Minibinder variants against a Leptospira interrogans DUF773 domain-containing protein

Target sequence: MSLFLFETFSDNFQSKHNEVTSGKWFGLTSLNLEGKPFAAFFEGSLVLKLGAEKIAEIISRYPGAKLFDPSGNNKAMKDWLQIPAEFEQDWLNLAEDALVFAEKSLSAVAVPAKKKAAPKKAAKKKAPAKKKSPAKKKAAKKNLPLKKLK

Starting binder, 94 residues: NEEEDELEEELEEYLIMMDAFLQRVKKTKDLEEALEILEEMRQMFEQLIRLIKKKGNPSNAVITAYYRSLMLALFREAEKIVEKMIEEEERKKQ

In silico complex, binder last:
């Protein structure tokens, strides 16, 4: 159910924003702007990068929303808000705010002057989002990773 | 500056997610699941290394080294847990 809600949301949002692509963020399905994630699906919820200021403005409107704390041990990401699926009717509007935040972050790094949103032309249809299937023959995963990390 | 602040935020996101995966390793009783999580943690570490190679420079070297060492420590802790789980599984087969 909630994964289907996310997929429906994602398709709708991307249909309105050809500059947005689907991707992965730490194994989570994500929406990206210029390769940077600003939305992701986590345990039935939408997770959005909105920035601390915007989060402070809106969090009281969404009972049950919280800073994204993937461990559950009070180690939350200060700029990311986790929003339950019961507010899925607001996901599109909230994702617009996250996209605005993502655009500001790109402008601050690439150019000192603020840039307007300059979407790429060409209606970009949804990427062919094949579900990742481990249909490949299993690798020998029984052993610990033997490669030393530096 | 804003570029270094953005890099540090990105590094912090990696650390938070790596810690979240470590907590899953601590909670699971399923060795196959633990091995899958450990592989994801290894890939996260490699992604962090690539990020540091792309955006690292002498001015941010202390910060990138700090985050790299923390990420490695979390991965090594998960490795130890999984090694113990393997030893326990081998004892049960006897």
């Amino acid at each position: 159910m909630s994964l289907f809600l996310f997929e429906t949301f994602s398709d709708n949002f991307q249909s309105k924003h050809n500059e947005v692509t689907s991707g992965k963020w730490f194994g989570l399905t994500s929406l990206n702007l210029e390769g940077k994630p600003f939305a992701a699906f986590f345990e039935g919820s939408l997770v959005l990068k909105l920035g601390a200021e915007k989060i402070a403005e809106i969090i009281s409107r969404y009972p049950g929303a919280k800073l994204f704390d993937p461990s559950g041990n009070n180690k939350a990401m200060k700029d990311w808000l986790q929003i339950p699926a019961e507010f899925e009717q607001d996901w599109l509007n909230l994702a617009e705010d996250a996209l605005v935040f993502a655009e500001k972050s790109l402008s601050a790094v690439a150019v000192p002057a603020k840039k307007k949103a300059a979407p790429k032309k060409a209606a970009k249809k949804k990427a062919p989002a094949k579900k990742k299937s481990p249909a490949k023959k299993k690798a020998a995963k029984k052993n610990l990773p033997l490669k030393k990390l530096k | 500056n804003e570029e270094e602040d953005e890099l540090e935020e990105e590094l912090e996101e990696y650390l938070i997610m790596m810690d979240a995966f470590l907590q899953r390793v601590k909670k699971t009783k399923d060795l196959e699941e633990a091995l899958e999580i450990l592989e994801e943690m290894r890939q996260m570490f490699e992604q962090l290394i690539r990020l540091i190679k792309k955006k690292g420079n002498p001015s941010n070297a202390v910060i990138t080294a700090y985050y790299r060492s923390l990420m490695l420590a979390l991965f090594r802790e998960a490795e130890k847990i999984v090694e113990k789980m393997i030893e326990e599984e081998e004892r049960k087969k006897q």

The site lay mostly on target loops. Binder helix 1 rested against the target's hydrophobic Phe26, Phe68, Pro70, Met77 and Trp80, a patch bordered by several lysines and Asp79. Helix 2 also reached target Phe26, and helices 2 and 3 met Leu149 near the target's C terminus. All structures and binding outcomes here came from prediction, not measurement. Each variant was made from the best binder so far, called the parent sequence, and its changes were carried forward only where stated.

1. Glu13Asn and Phe21Leu changed helix 1. Glu13 had formed a salt bridge with target Lys49, lain against Met77 and Trp80, and hydrogen-bonded to Trp80; Phe21 had grazed target Phe26. Against the parent sequence, the prediction was worse. Asn13 met target Phe26 and Met77 without either polar bond, and Leu21 made no steady contact. The lost bonds were a plausible cause, though neither change was isolated.

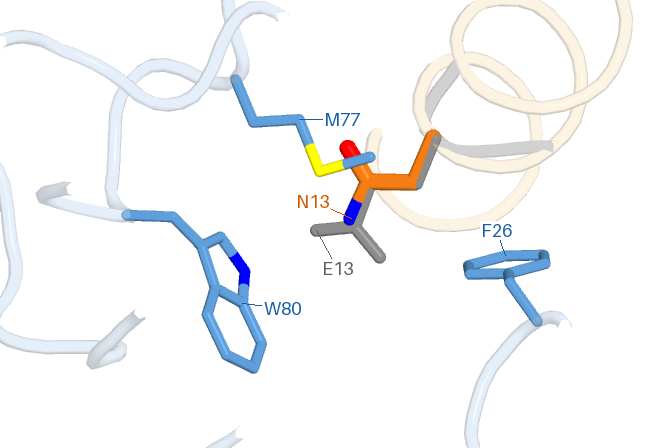
Glu13Asn near target Phe26, Met77 and Trp80, with the parent overlaid on the new pose (old side chain gray, new orange, target residues blue). Only one of the repeated predictions is pictured each time, with dashes for its possible hydrogen bonds; the text goes by what most predictions agree on, which may be fewer bonds.

2. Ile16Ala in helix 1 came with Leu35Tyr in helix 2. Ile16 had rested on target Pro70 and Met77, while Leu35 had no steady partner. This variant was predicted to bind far more weakly than the parent sequence. It could not be placed reliably on the target. Alanine may have left a hydrophobic gap, although Tyr35 could have contributed.

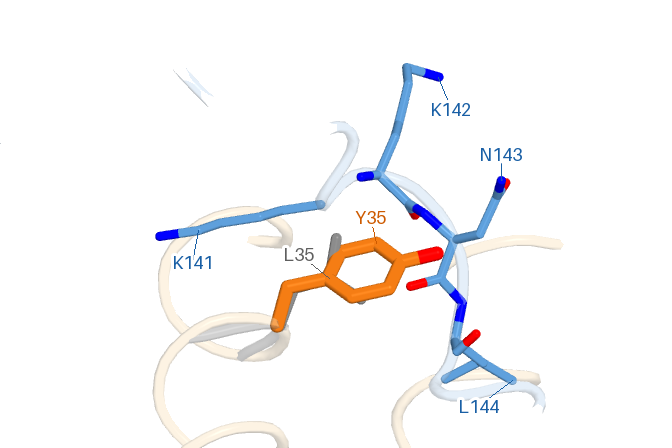
Leu35Tyr, overlaid on the parent's pose, with target Lys141, Lys142, Asn143 and Leu144.

3. Glu13Tyr replaced the partner of target Lys49 and Trp80, and Glu83Ile altered a helix 3 position outside the interface. Together they greatly decreased predicted affinity. Tyr13 lay against target Phe26 and Met77, and the shifted binder gained a hydrogen bond from its Asp19 to target Asn73. The new contacts apparently could not replace the glutamate's bonds.

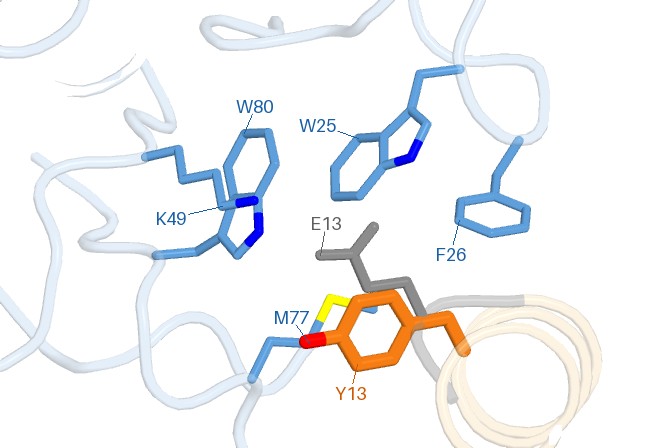
Glu13Tyr with target Trp25, Phe26, Lys49, Met77 and Trp80.

4. Glu10Lys and Ala20Glu in helix 1 were combined with Lys55Tyr in helix 2. Glu10 and Lys55 had been near target Lys36, and Ala20 had sat against target Pro70 and Ser71. The computed result was far worse, with no dependable pose. Glutamate may have crowded the target loop, or Lys10 may have repelled target Lys36.

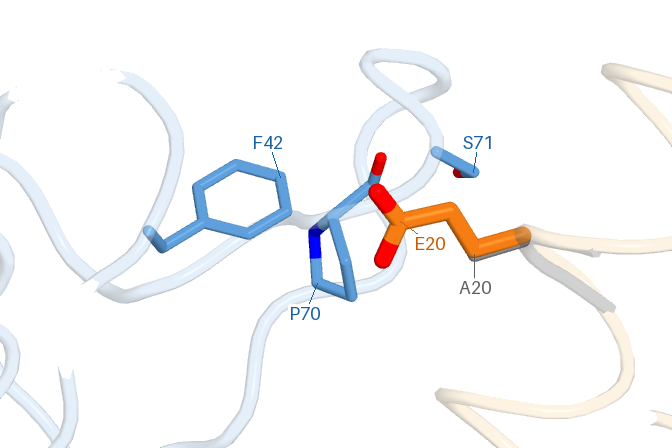
Ala20Glu, overlaid on the parent's pose, with target Phe42, Pro70 and Ser71.

5. Glu2Asn, Tyr14Asn and Lys55Arg came together. In helix 1, Glu2 had brushed target Ala108 and Tyr14 had leaned on target Phe26; Lys55 had faced target Lys36. Modelled binding was weaker than the parent's. Asn14 still reached Phe26, and Arg55 preserved the pairing of positive charges. Losing an aromatic ring beside Phe26 was one possible cost.

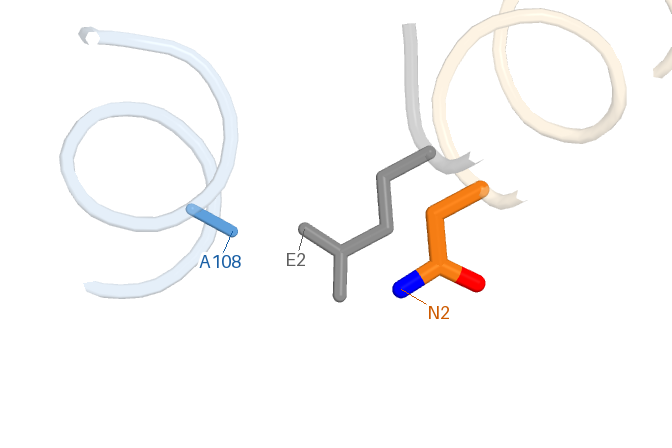
Glu2Asn with target Ala108.

6. Glu9Thr replaced a helix 1 residue that had formed a salt bridge with target Lys78 while lying close to target Asp79. The change increased predicted affinity and entered the parent sequence. Thr9 rested against Lys78, and in the shifted pose binder Glu13 lost its salt bridge to target Lys49. Relief of repulsion from Asp79 may have outweighed both lost bridges.

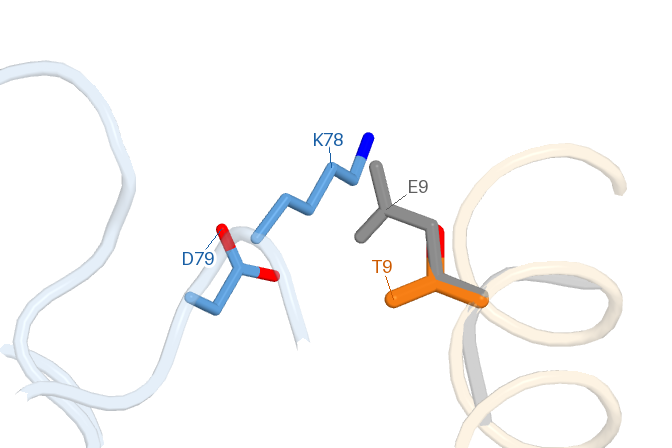
Glu9Thr with target Lys78 and Asp79, the parent overlaid on the new pose.

7. Ile16Met altered the side chain now nestled among target Pro70, Lys75 and Met77. Relative to the parent sequence, the prediction was far worse, and no reliable pose emerged. As this change stood alone, hydrophobicity seemed insufficient here: the loop probably suited compact, beta-branched isoleucine better than a long, flexible chain.

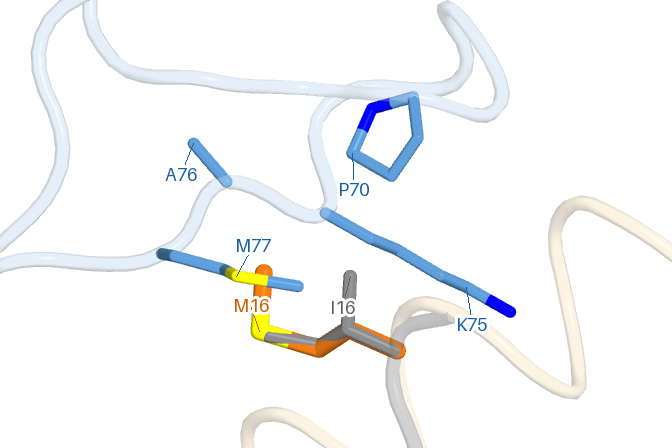
Ile16Met, overlaid on the parent's pose, with target Pro70, Lys75, Ala76 and Met77.

8. Met44Tyr and Phe45Met in helix 2 accompanied Phe75Tyr in helix 3. In the parent sequence, only Met44 of these had a steady partner, target Phe26. The variant was expected to bind more weakly. Tyr44 kept that contact and hydrogen-bonded to the backbone of target Phe26 and Gly27, while the other two stayed unengaged. The contacts did not explain the decline.

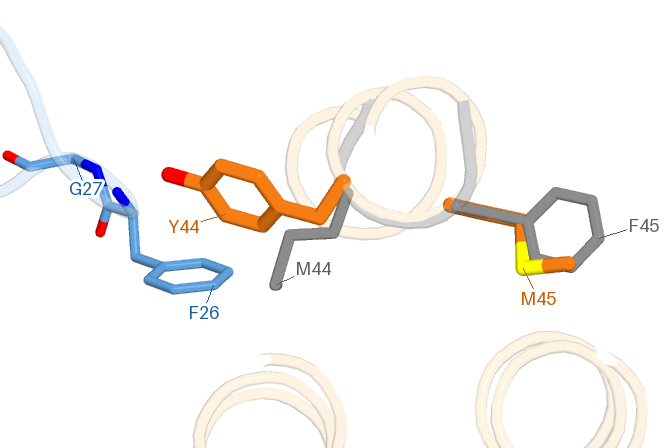
Met44Tyr and Phe45Met with target Phe26 and Gly27, the parent overlaid on the new pose.

9. Glu13Ile replaced a residue that touched target Met77 and hydrogen-bonded to Trp80, close to the like-charged Asp79. The change sharply lowered predicted affinity and left the pose uncertain. An isoleucine side chain cannot accept a hydrogen bond, which probably mattered more than any relief of repulsion.

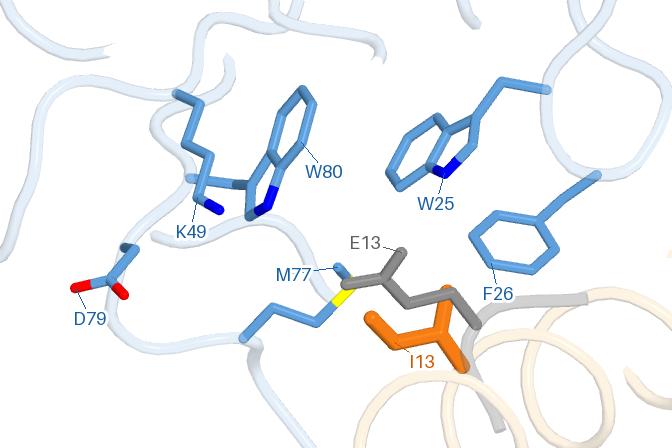
Glu13Ile with target Trp25, Phe26, Lys49, Met77, Asp79 and Trp80.

10. Glu10Arg, Ile16Leu and Glu79Arg were combined. Glu10 had formed a salt bridge with target Lys36, Ile16 had met target Pro70, Lys75 and Met77, and Glu79 in helix 3 had been free. The computed outcome was far worse. Arg10 put positive charge beside Lys36, Leu16 lost Pro70, and Arg79 merely grazed target Leu146. Either of the first two effects could have been responsible.

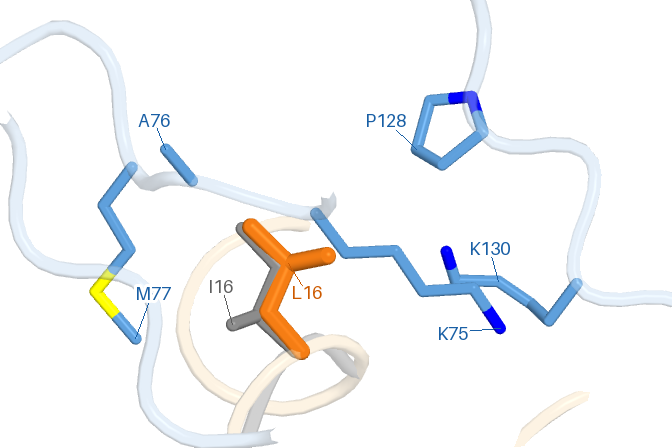
Ile16Leu with target Lys75, Ala76, Met77, Pro128 and Lys130, the parent overlaid on the new pose.

11. Thr9Glu came with Lys54Glu in helix 2 and Arg76Lys in helix 3. Only Thr9 had a steady contact, with target Lys78. Compared with the parent sequence, predicted binding was weaker. Glu9 paired with target Lys49 but again sat near Asp79, and the other two remained unengaged. This supported the inference that an acid at position 9 cost more than its salt bridge returned.

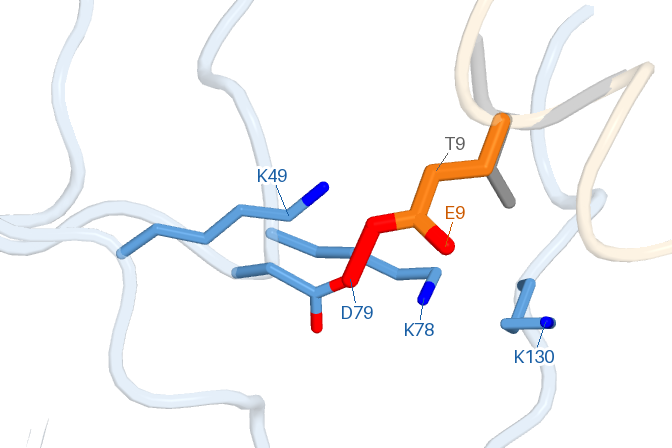
Thr9Glu with target Lys49, Lys78, Asp79 and Lys130, the parent overlaid on the new pose.

12. Arg42Trp changed a helix 2 residue that by then had no lasting target contact. It left predicted affinity about the same and was not kept. Although the modelled pose differed, Trp42 found no steady partner either, which probably explained why the large ring added nothing.

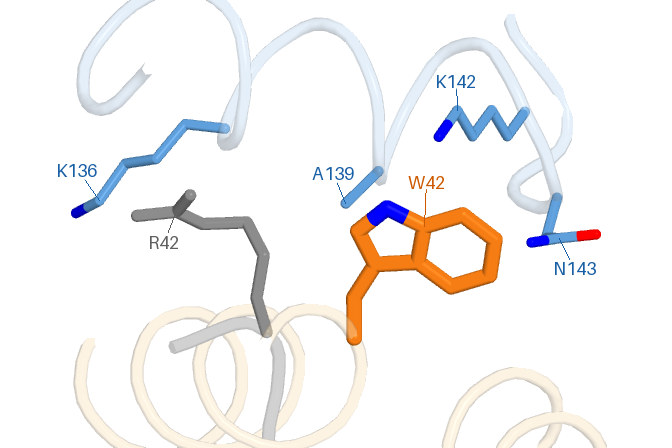
Arg42Trp with target Lys136, Ala139, Lys142 and Asn143.

13. Glu13Val put a small branched side chain in place of the hydrogen-bond partner of target Trp80. Against the parent sequence, the prediction was worse. Val13 touched target Phe26 and Met77 in a different pose. Asparagine, tyrosine, isoleucine and valine had now all appeared in poorer variants, suggesting that the Trp80 bond mattered.

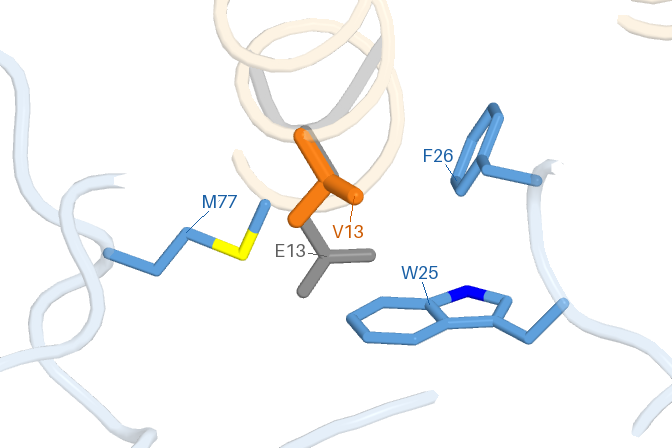
Glu13Val with target Trp25, Phe26 and Met77, the parent overlaid on the new pose.

14. Phe21Tyr was paired with Leu35Ile. Phe21 had only skimmed target Phe26, and Leu35 had no steady contact. The variant was predicted to bind more tightly and became the parent sequence. Tyr21 lay against Phe26 and hydrogen-bonded to its backbone, while Ile35 brushed target Ala140 and Lys141. The added hydroxyl offered a plausible explanation, but neither change was tested alone.

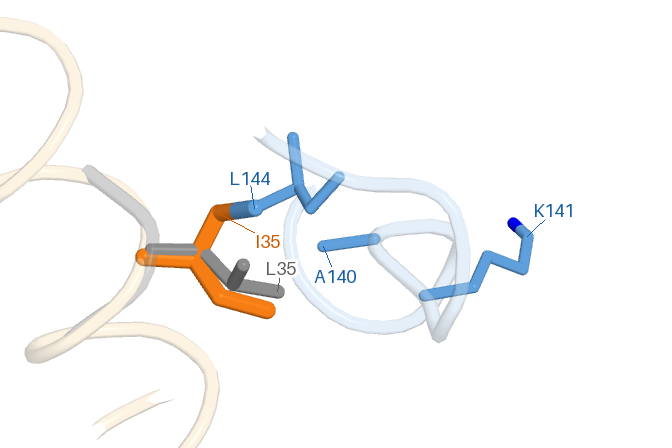
Leu35Ile with target Ala140, Lys141 and Leu144, the parent overlaid on the new pose.

15. Ile16Leu was combined with Arg76Tyr and Glu90Tyr in helix 3. Only Ile16 had engaged the target, at Pro70, Lys75 and Met77. The changes greatly reduced computed affinity. Neither tyrosine found a partner, and Leu16 again lost Pro70. That repeated loss suggested isoleucine's shape was needed to reach the proline.

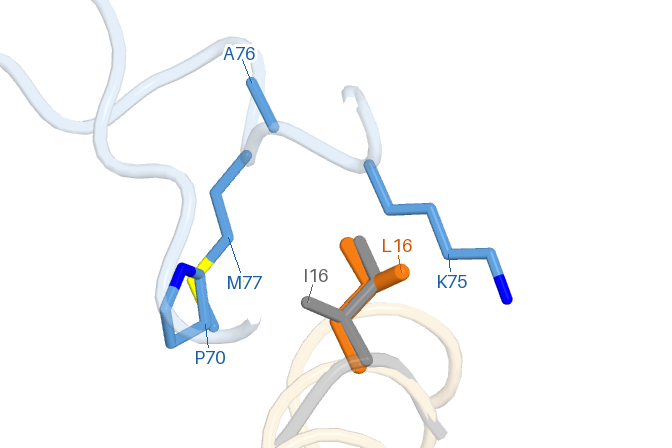
Ile16Leu with target Pro70, Lys75, Ala76 and Met77.

16. Glu6Met and Gln23Leu changed helix 1, where Glu6 had been free and Gln23 had lightly touched target Ser71 and Asn73. The prediction was roughly equivalent, so the parent sequence stayed. Met6 grazed target Ser105 and Leu23 settled against Ser71. Hydrophobic side chains probably gained little from these small polar partners.

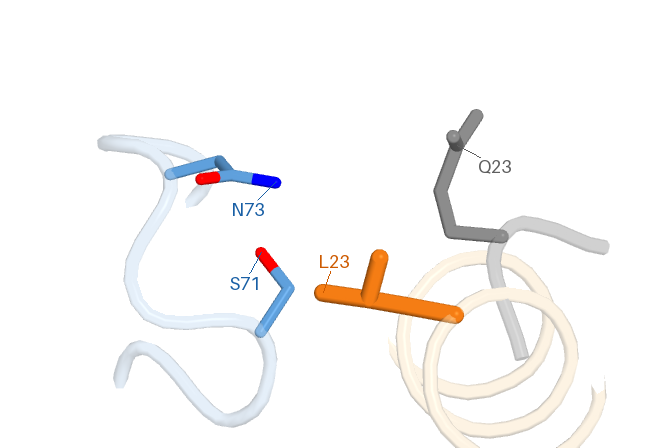
Gln23Leu with target Ser71 and Asn73.

17. Ile86Val shortened a helix 3 residue in marginal contact with target Lys141 and Leu144. Variant and parent sequence were predicted to bind about equally, and the parent was retained. Val86 had no steady contact, suggesting that those glancing touches had contributed little.

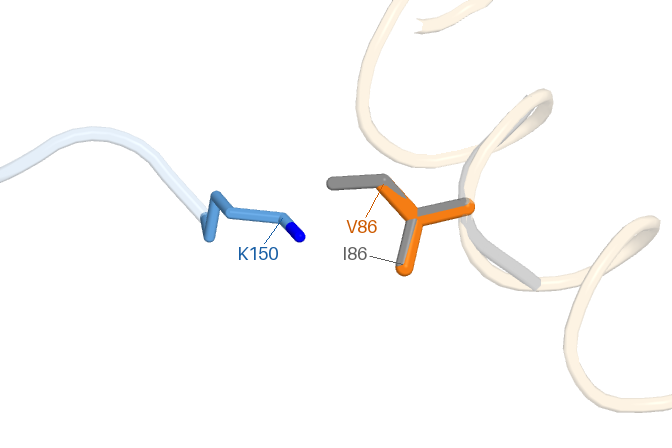
Ile86Val with target Lys150, the parent overlaid on the new pose.

18. Tyr14His came with Glu40Ile and Arg42Gln in helix 2. Tyr14 had rested on target Phe26, Glu40 had grazed target Gly27, and Arg42 had brushed target Lys147 and Leu149. The changes increased predicted affinity and were kept. His14 held a ring against Phe26, Ile40 lightly met Phe26 and Gly27, and Gln42 skimmed target Pro145 and Leu149. Binder Met17 also regained target Phe68. Less charge beside Phe26 or the lysine-rich tail may have helped, but no single change could be credited.

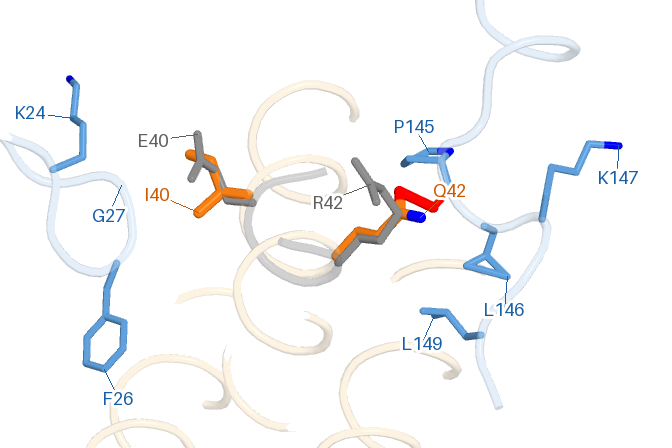
Arg42Gln and Glu40Ile with target Lys24, Phe26, Gly27, Pro145, Leu146, Lys147 and Leu149.

The best design was variant 18: NEEEDELETELEEHLIMMDAYLQRVKKTKDLEEAIEILEIMQQMFEQLIRLIKKKGNPSNAVITAYYRSLMLALFREAEKIVEKMIEEEERKKQ

It carried Glu9Thr, Tyr14His, Phe21Tyr, Leu35Ile, Glu40Ile and Arg42Gln. It was predicted to be far better than the starting binder, with a confidently modelled interface.

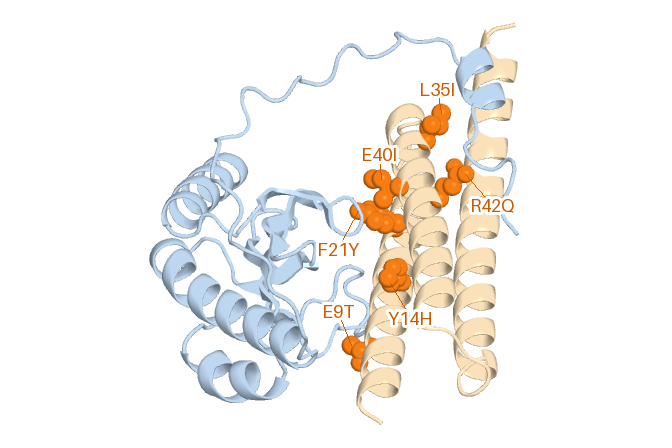
The final complex, with the target pale blue, the binder pale orange and side chains that differ from the start as orange spheres.

Overall, the predictions favored an interface carried by binder helix 1. They preferred glutamate at 13, hydrogen-bonded to target Trp80, and isoleucine at 16, fitted against target Pro70, Lys75 and Met77. At 9, near target Asp79, neutral threonine was preferred to glutamate. These were the firmest lessons, since single changes supported each.

More tentatively, the predictions favored surrounding target Phe26 with a ring at binder position 14, a tyrosine at 21 bonded to its backbone, and methionine at 44. They also favored keeping small Ala20 against target Pro70 and Ser71, and acidic Glu10 near target Lys36. Binder Met17 spanned target Phe26, Leu28, Phe68 and Pro70, and binder Asp19 paired with target Lys75, though neither was varied. Binder Phe45, Leu72 and Phe75 gathered around target Leu149, but these tail contacts came and went between poses.

The predictions argued against replacing binder Glu13 or Ile16, even conservatively, and against an acid at 9. Positive charge at 10, glutamate at 20 and tyrosine at 44 appeared only in poorer combined variants, while adding hydrophobic side chains at 6, 23 or 42 brought no predicted gain.